A tyrosine set in a loop, with aspartates a few residues along, marks this site on a HEPN protein from Methanomicrobiales. The binder, an 80-residue miniprotein, lays two helices against that loop and the neighboring target helices. All structures and binding outcomes here are computed, and none is measured.

Target sequence: MTRAESNLYRARLGRVTEKILFEDLCYDCQQTAEKSLKGLLIALDIESPRTHNIGNLFRLLHNAGVFIPQPVLAGSALTEYAVNTRYPGDYDPVSEEDYENALLMAVEVFSWVRSKLSTLDGRNLYPDS

Starting binder: EDRRLESAKRIVERRFRRYRRIVRSDRLSDDEFADVTSSLIELRDVAIQIYEFLDIDDSPFLRDIEEVAAEVIERYRRRQ

Folding the sequences together gives this model.
């Protein structure tokens, strides 16, 4: 969770200088979600794949019996911000509105994961009976 | 709630329009074209997944993605 918090704090700062692109902030939003969900997978003793695909991480959690609310599942769209490569003919930059929406999605995933981790701390998954 | 669904759909739609424009501009090197082809295929898979998660029924849009993906795959094969 510490690395996810770092990405989230950076995303919340916004464009503190003109040289910070909304694309970079949206990448931080994707990293927040990815790292949060991987942290939850580790806490559940589920092998965390090397993927940036948020939806695949959600599917692993679902298959393990975790219920995921639809507002949290919407964060799957953050996957598209994992790669920020520019190509010839690319004229469609990330807008401020896109950044604001990505930030809200990242906060939703992060907060949900934090809540789930708090619940797990109250349970002994490997009892010493 | 509605805002989260609309935002997710908007992201997928903007990325699709971006990739479609890039591949149809015909300005990519062979390596760049291979990279964008892979990204478009991934976008198709992500779009299907997101729309399933969120119960979004946009079959015409998903069909548009499939058609562009098939076009790009065919162009990739011809470059080999």

Substitutions are always in the binder. Each variant is built on and compared with the working design, the best so far, which changes only when a variant beats it.

Problem. After Arg18 to Tyr, is the binder predicted to attach better?

Solution. No, it is predicted to attach less well. Arg18 forms a salt bridge with target Asp90 and a hydrogen bond to the backbone of target Thr85. The variant cannot be placed reliably on the target, perhaps because a rigid ring fits this loop poorly.

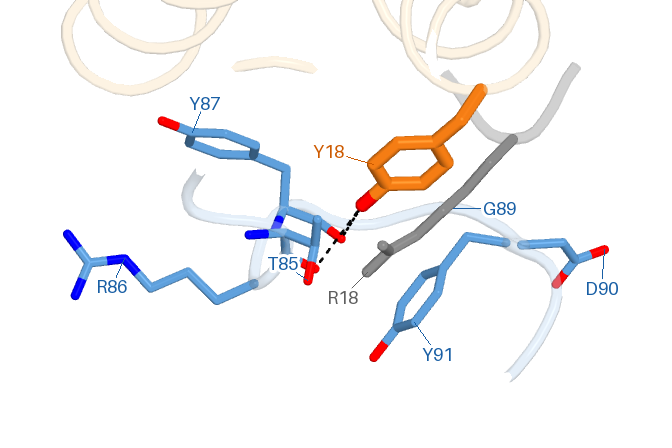
Arg18 to Tyr near target Thr85 and Asp90, with the old side chain gray, the new one orange and target residues blue. Only one of the repeated predictions is pictured each time, with dashes for its possible hydrogen bonds; the text goes by what most predictions agree on, which may be fewer bonds.

Problem. Where does the variant with Arg4 to Tyr and Arg27 to Met stand in predicted binding?

Solution. Ahead, and both substitutions enter the working design. On the first helix, Tyr4 keeps arginine's contact with target Pro71, adds Leu104, and replaces a salt bridge to Glu108 with a hydrogen bond. In the binder's loop, Met27 trades a hydrogen bond to target Tyr91 for contact with Pro88. Better nonpolar packing at either place may be responsible.

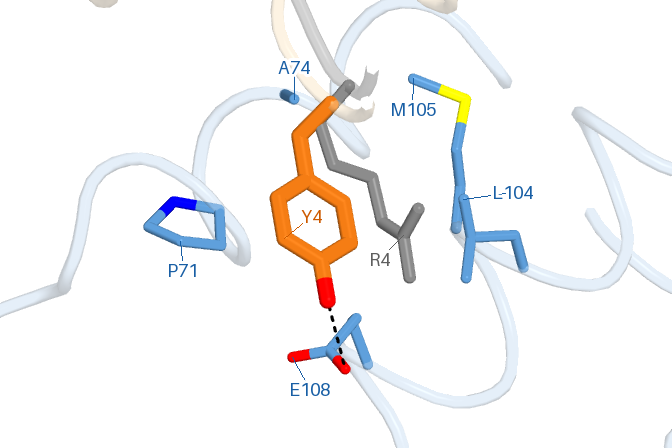
Arg4 to Tyr beside target Pro71, Leu104 and Glu108.

Problem. Can Arg18 to Phe with Val36 to Leu be regarded as beneficial?

Solution. No, the pair is predicted to be highly detrimental. Arg18 pairs with target Asp90, and Val36, on the second helix, rests on target Tyr87. No dependable arrangement emerges afterward. Another ring at position 18 is the likelier cause, though it is not isolated here.

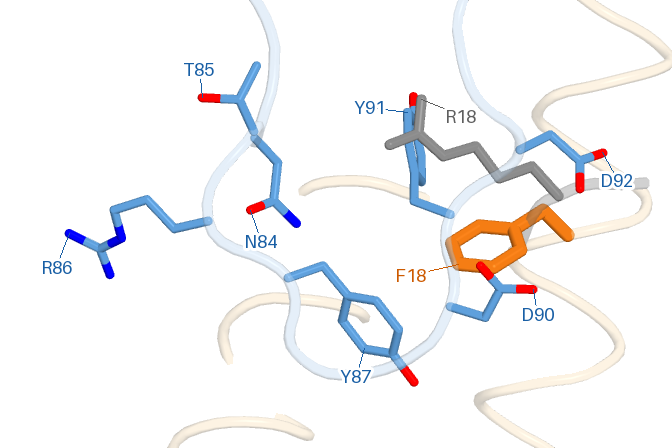
Arg18 to Phe near target Thr85, Arg86 and Asp90.

Problem. With Ile11 to Gln and Leu28 to Val, is predicted binding stronger or weaker?

Solution. Much weaker. Ile11 nestles among target Ala77, Glu80, Tyr81 and Met105, while Leu28 leans on target Tyr87. The variant's position is uncertain. A polar amide may suit that largely nonpolar patch badly, and valine may fall short of the tyrosine.

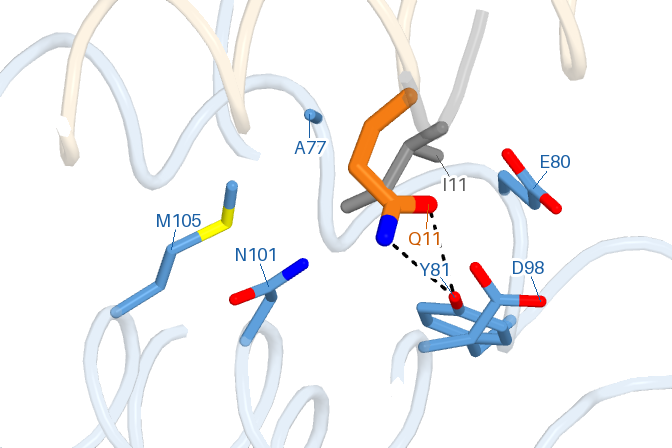
Ile11 to Gln among target Ala77, Glu80, Tyr81 and Met105.

Problem. Is the variant with Val46 to Ser and Asp55 to Glu expected to bind more tightly?

Solution. No, predicted binding is essentially unchanged. Ser46 hydrogen-bonds to target Glu80, which valine only grazes, and residue 55 brushes target Gln70 either way. Binder Arg10 loses its salt bridge to target Glu97, possibly offsetting the gain.

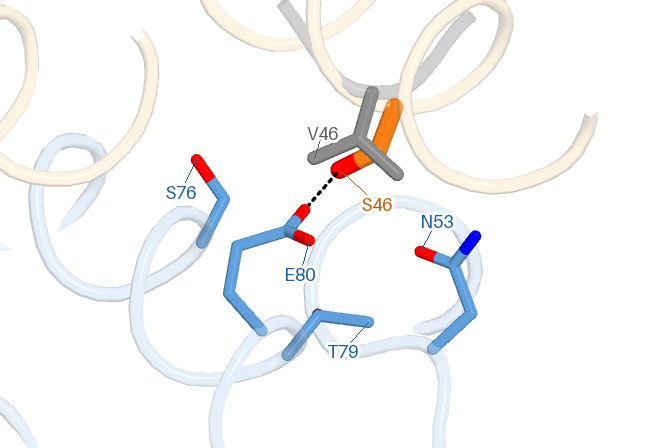
Val46 to Ser near target Thr79 and Glu80.

Problem. Does Val12 to Leu make the modelled binder attach better?

Solution. No, about as before. Val12 has no lasting contact with the target, and the longer leucine only just reaches target Ala77 and Glu80. The position seems peripheral.

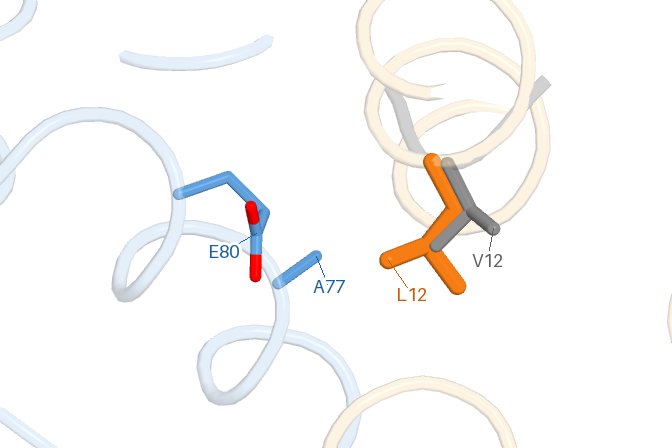
Val12 to Leu near target Ala77 and Glu80.

Problem. Where do Arg10 to Trp and Leu54 to Phe leave predicted binding?

Solution. Level with the working design. Trp10 gives up a salt bridge to target Glu97 but lies against Glu97 and Asn101 and hydrogen-bonds to Asp98. Phe54 keeps leucine's contacts with target Gln70 and Ala74 and loses Leu73. Gains and losses may cancel.

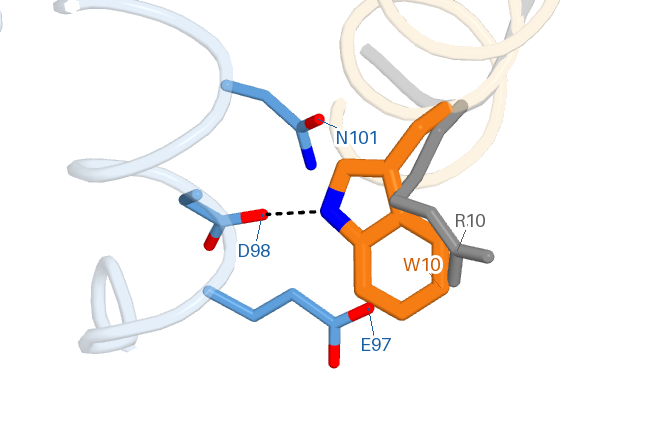
Arg10 to Trp beside target Glu97, Asp98 and Asn101.

Problem. Is Arg14 to Lys beneficial for engaging the target?

Solution. No, it is predicted to be inconsequential. Lysine retains the salt bridges to target Asp92 and Asp98 and adds a hydrogen bond to the Pro93 backbone. Either positive side chain appears to serve this acidic spot.

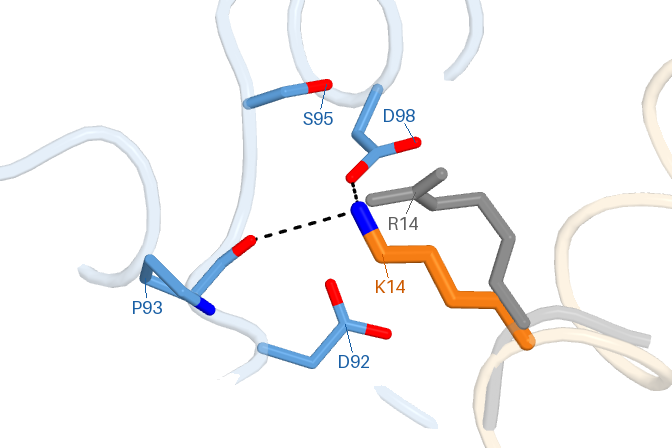
Arg14 to Lys near target Asp92, Pro93 and Asp98.

Problem. Do Tyr4 to Gln and Arg21 to Lys give stronger or weaker predicted binding?

Solution. Weaker. Gln4 still touches target Pro71 but lets go of Leu104 and Glu108, and Lys21 fails to keep arginine's salt bridge to target Asp92. Either loss could matter.

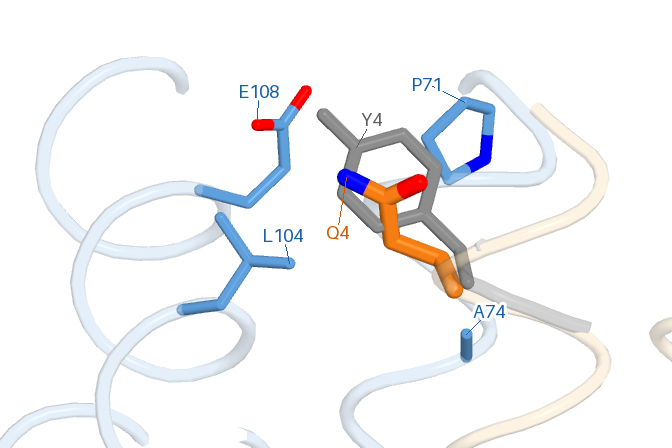
Tyr4 to Gln near target Pro71, Leu104 and Glu108.

Problem. With Ser7 to Asp and Ile22 to Ser, does the modelled binder hold more tightly?

Solution. No, predicted binding is far weaker. Ser7 sits against target Asn101, and Ile22 covers target Tyr87 and Asp90. The variant has no trustworthy placement. Aspartate plausibly brings negative charge too near an acidic surface, while serine removes nonpolar cover from the tyrosine.

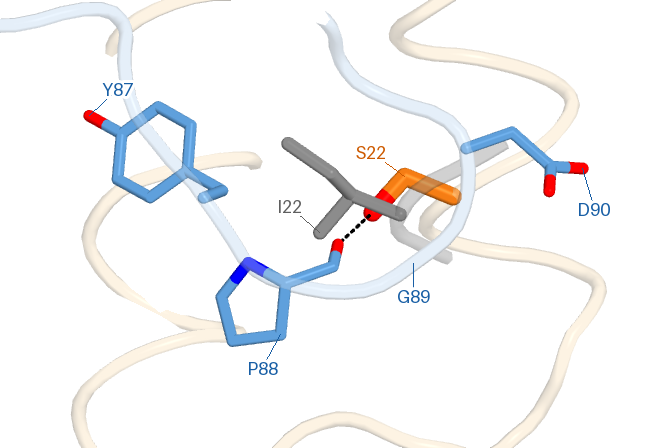
Ile22 to Ser near target Tyr87 and Asp90.

Problem. After Arg3 to Glu and Tyr4 to Ser, is attachment expected to improve?

Solution. No, the binder is predicted to attach far less well. Both original residues touch target Leu104, and Tyr4 also meets Pro71 and Glu108. The new arrangement is uncertain, but shortening both side chains while adding an acid near target Glu108 may unsettle this end of the helix.

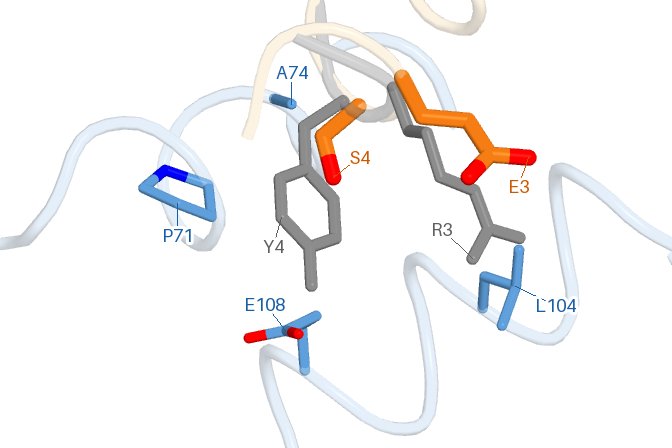
Arg3 to Glu and Tyr4 to Ser near target Pro71, Leu104 and Glu108.

Problem. Where does the Ile50 to Thr variant stand in predicted binding?

Solution. Ahead, so Thr50 joins the working design. Isoleucine, on the second helix, rests on target Ser76 and Ala77. Threonine keeps the Ala77 contact and hydrogen-bonds to Ser76. Its hydroxyl and methyl seem to match this polar and nonpolar pair, although contacts also shift elsewhere, with binder Arg15 reaching target Glu23 and Tyr81.

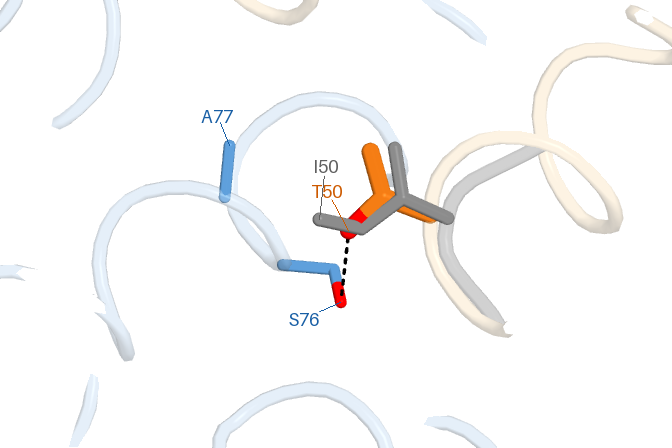
Ile50 to Thr beside target Ser76 and Ala77.

Problem. Are Arg10 to Ala and Asp35 to Gln beneficial together?

Solution. No, they are predicted to be detrimental. Ala10 loses salt bridges to target Glu97 and Asp98 and a hydrogen bond to Ser95. Gln35 loses a salt bridge to target Arg86 and a hydrogen bond to Tyr87. Both abandon charge partners with little in return, so either may contribute.

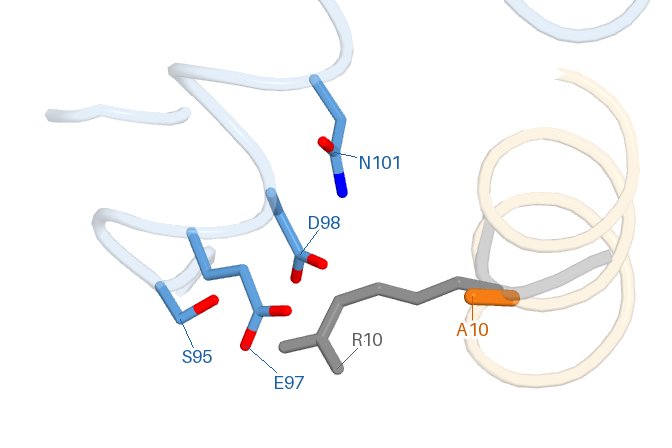
Arg10 to Ala near target Ser95, Glu97 and Asp98.

Problem. Is predicted binding stronger or weaker with Arg10 to Tyr and Arg15 to Gly?

Solution. Weaker. Tyr10 hydrogen-bonds to target Asp98 but forms no salt bridge. Arg15 pairs with target Glu23, hydrogen-bonds to the Glu80 backbone and lies against Glu80 and Tyr81, whereas glycine hardly reaches Glu80. Since another aromatic residue is tolerated at position 10, glycine, which also tends to loosen helices, is the stronger suspect.

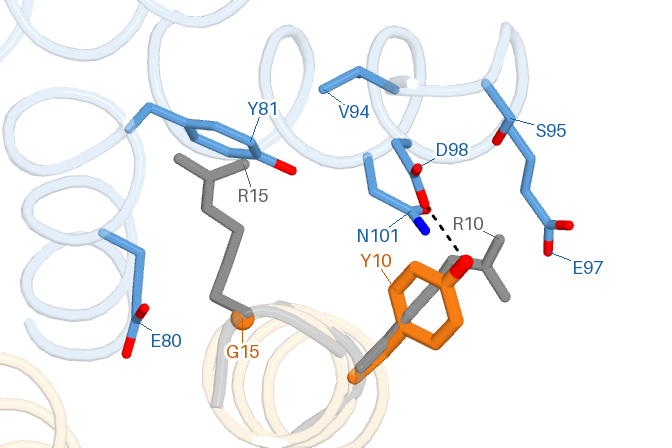
Arg10 to Tyr and Arg15 to Gly near target Glu80, Tyr81 and Asp98.

Problem. Does the variant with Tyr4 to Asn and Arg18 to Ala bind more tightly in the model?

Solution. No, predicted binding is essentially unchanged. Tyr4 here meets target Gln70, Pro71 and Ala74, while Asn4 hydrogen-bonds to the Pro71 backbone. Ala18 gives up arginine's current partners, target Glu23 and Asp92, although binder Arg14 gains contact with Asp92. The contacts do not fully explain this tolerance, but neither original residue appears indispensable.

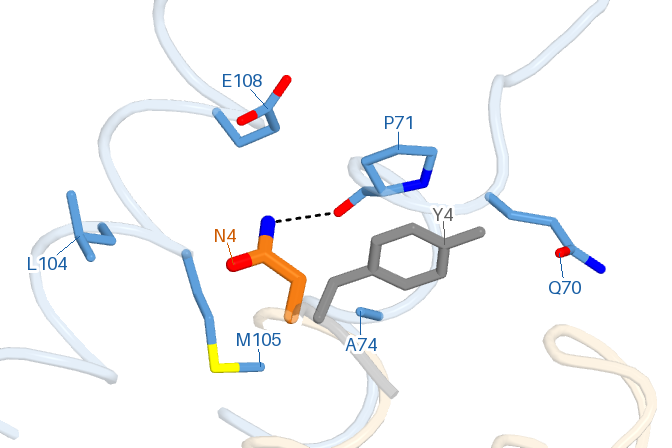
Tyr4 to Asn near target Gln70, Pro71 and Ala74.

Problem. After Arg15 to Gly and Glu42 to Thr, is the binder expected to attach better?

Solution. No, it is predicted to attach far less well. Along with Arg15's hold around target Glu80, the variant removes Glu42, which hydrogen-bonds to target His52 and touches Val83. No reliable placement results, possibly because both binder helices lose support at once.

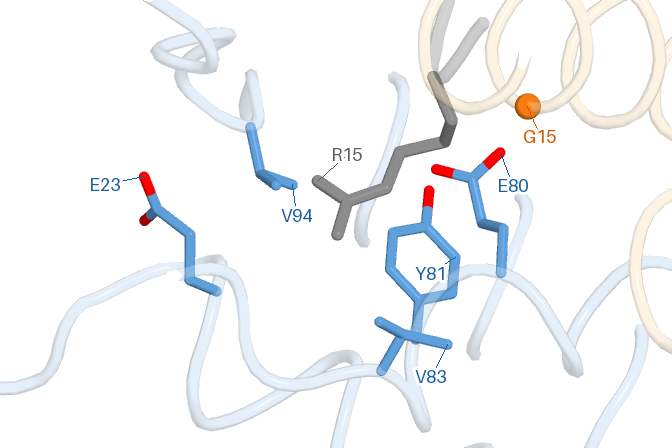
Arg15 to Gly near target Glu23, Glu80 and Tyr81.

Problem. Where does the variant with Arg14 to Lys and Val36 to Leu stand in predicted binding?

Solution. Ahead, and both are carried forward. Arg14 here pairs only with target Asp98, while Lys14 also reaches Asp92 and the Pro93 backbone. Leu36, like valine, rests on target Tyr87, and binder Ile22 regains contact with that ring. Lysine alone makes no difference in an earlier working design, so the gain may come from leucine, the combination or the changed background.

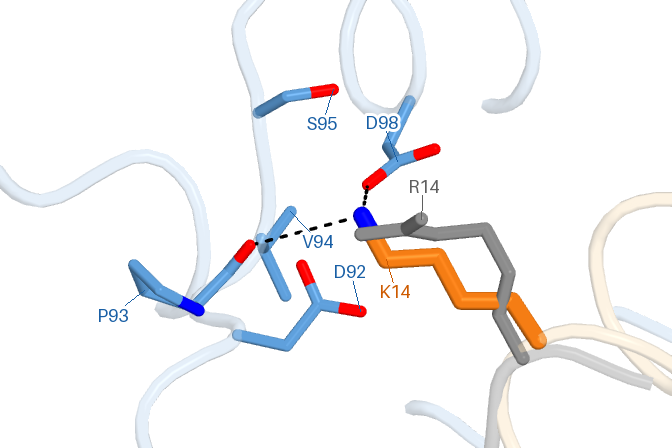
Arg14 to Lys beside target Asp92, Pro93 and Asp98.

Problem. Can Ser7 to Ala with Arg18 to Gln be regarded as beneficial?

Solution. No, the pair is predicted to be highly detrimental. Ala7 touches target Asn101 but loses serine's hydrogen bonds to it. Gln18 leaves target Thr85 and Asp90 for Asp92. Given the tolerance of alanine at position 18, Ser7 may be the greater loss, though neither change is isolated.

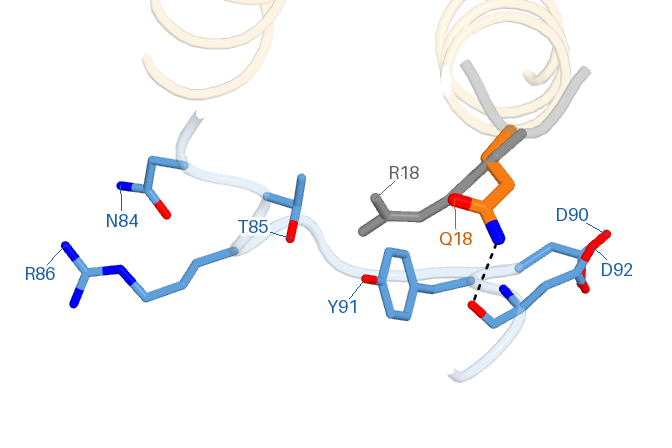
Arg18 to Gln near target Thr85, Asp90 and Asp92.

The best design carries Arg4 to Tyr, Arg14 to Lys, Arg27 to Met, Val36 to Leu and Ile50 to Thr. It is predicted to bind far better than the starting binder, with a confidently modelled interface.

Final binder: EDRYLESAKRIVEKRFRRYRRIVRSDMLSDDEFADLTSSLIELRDVAIQTYEFLDIDDSPFLRDIEEVAAEVIERYRRRQ

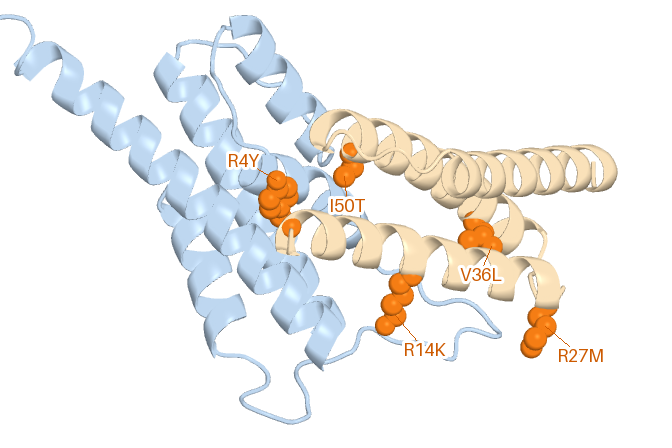
The final complex, with the target pale blue, the binder pale orange and the side chains that differ from the start as orange spheres.

The predictions favor nonpolar cover for target Tyr87 and Pro88, supplied by binder positions 22, 27, 28 and 36, and a hydrophobic residue at 11 against target Ala77, Tyr81 and Met105. They favor positive side chains at binder positions 10, 14, 18 and 21 along the target's acidic stretch from Asp90 to Asp98, though 10 and 18 allow some alternatives, and arginine at 15 over target Glu80. Small hydroxyl residues suit position 7, facing target Asn101, and position 50, facing target Ser76. Tyrosine suits position 4 beside target Pro71. Binder Phe53, never varied, fills the space by target Phe58 and Leu73.

Judging mostly from paired substitutions, the predictions disfavor rings at binder position 18, glycine at 15, polar residues at 11 and 22, added acids at 3 and 7, and removal of the serine hydroxyl at 7.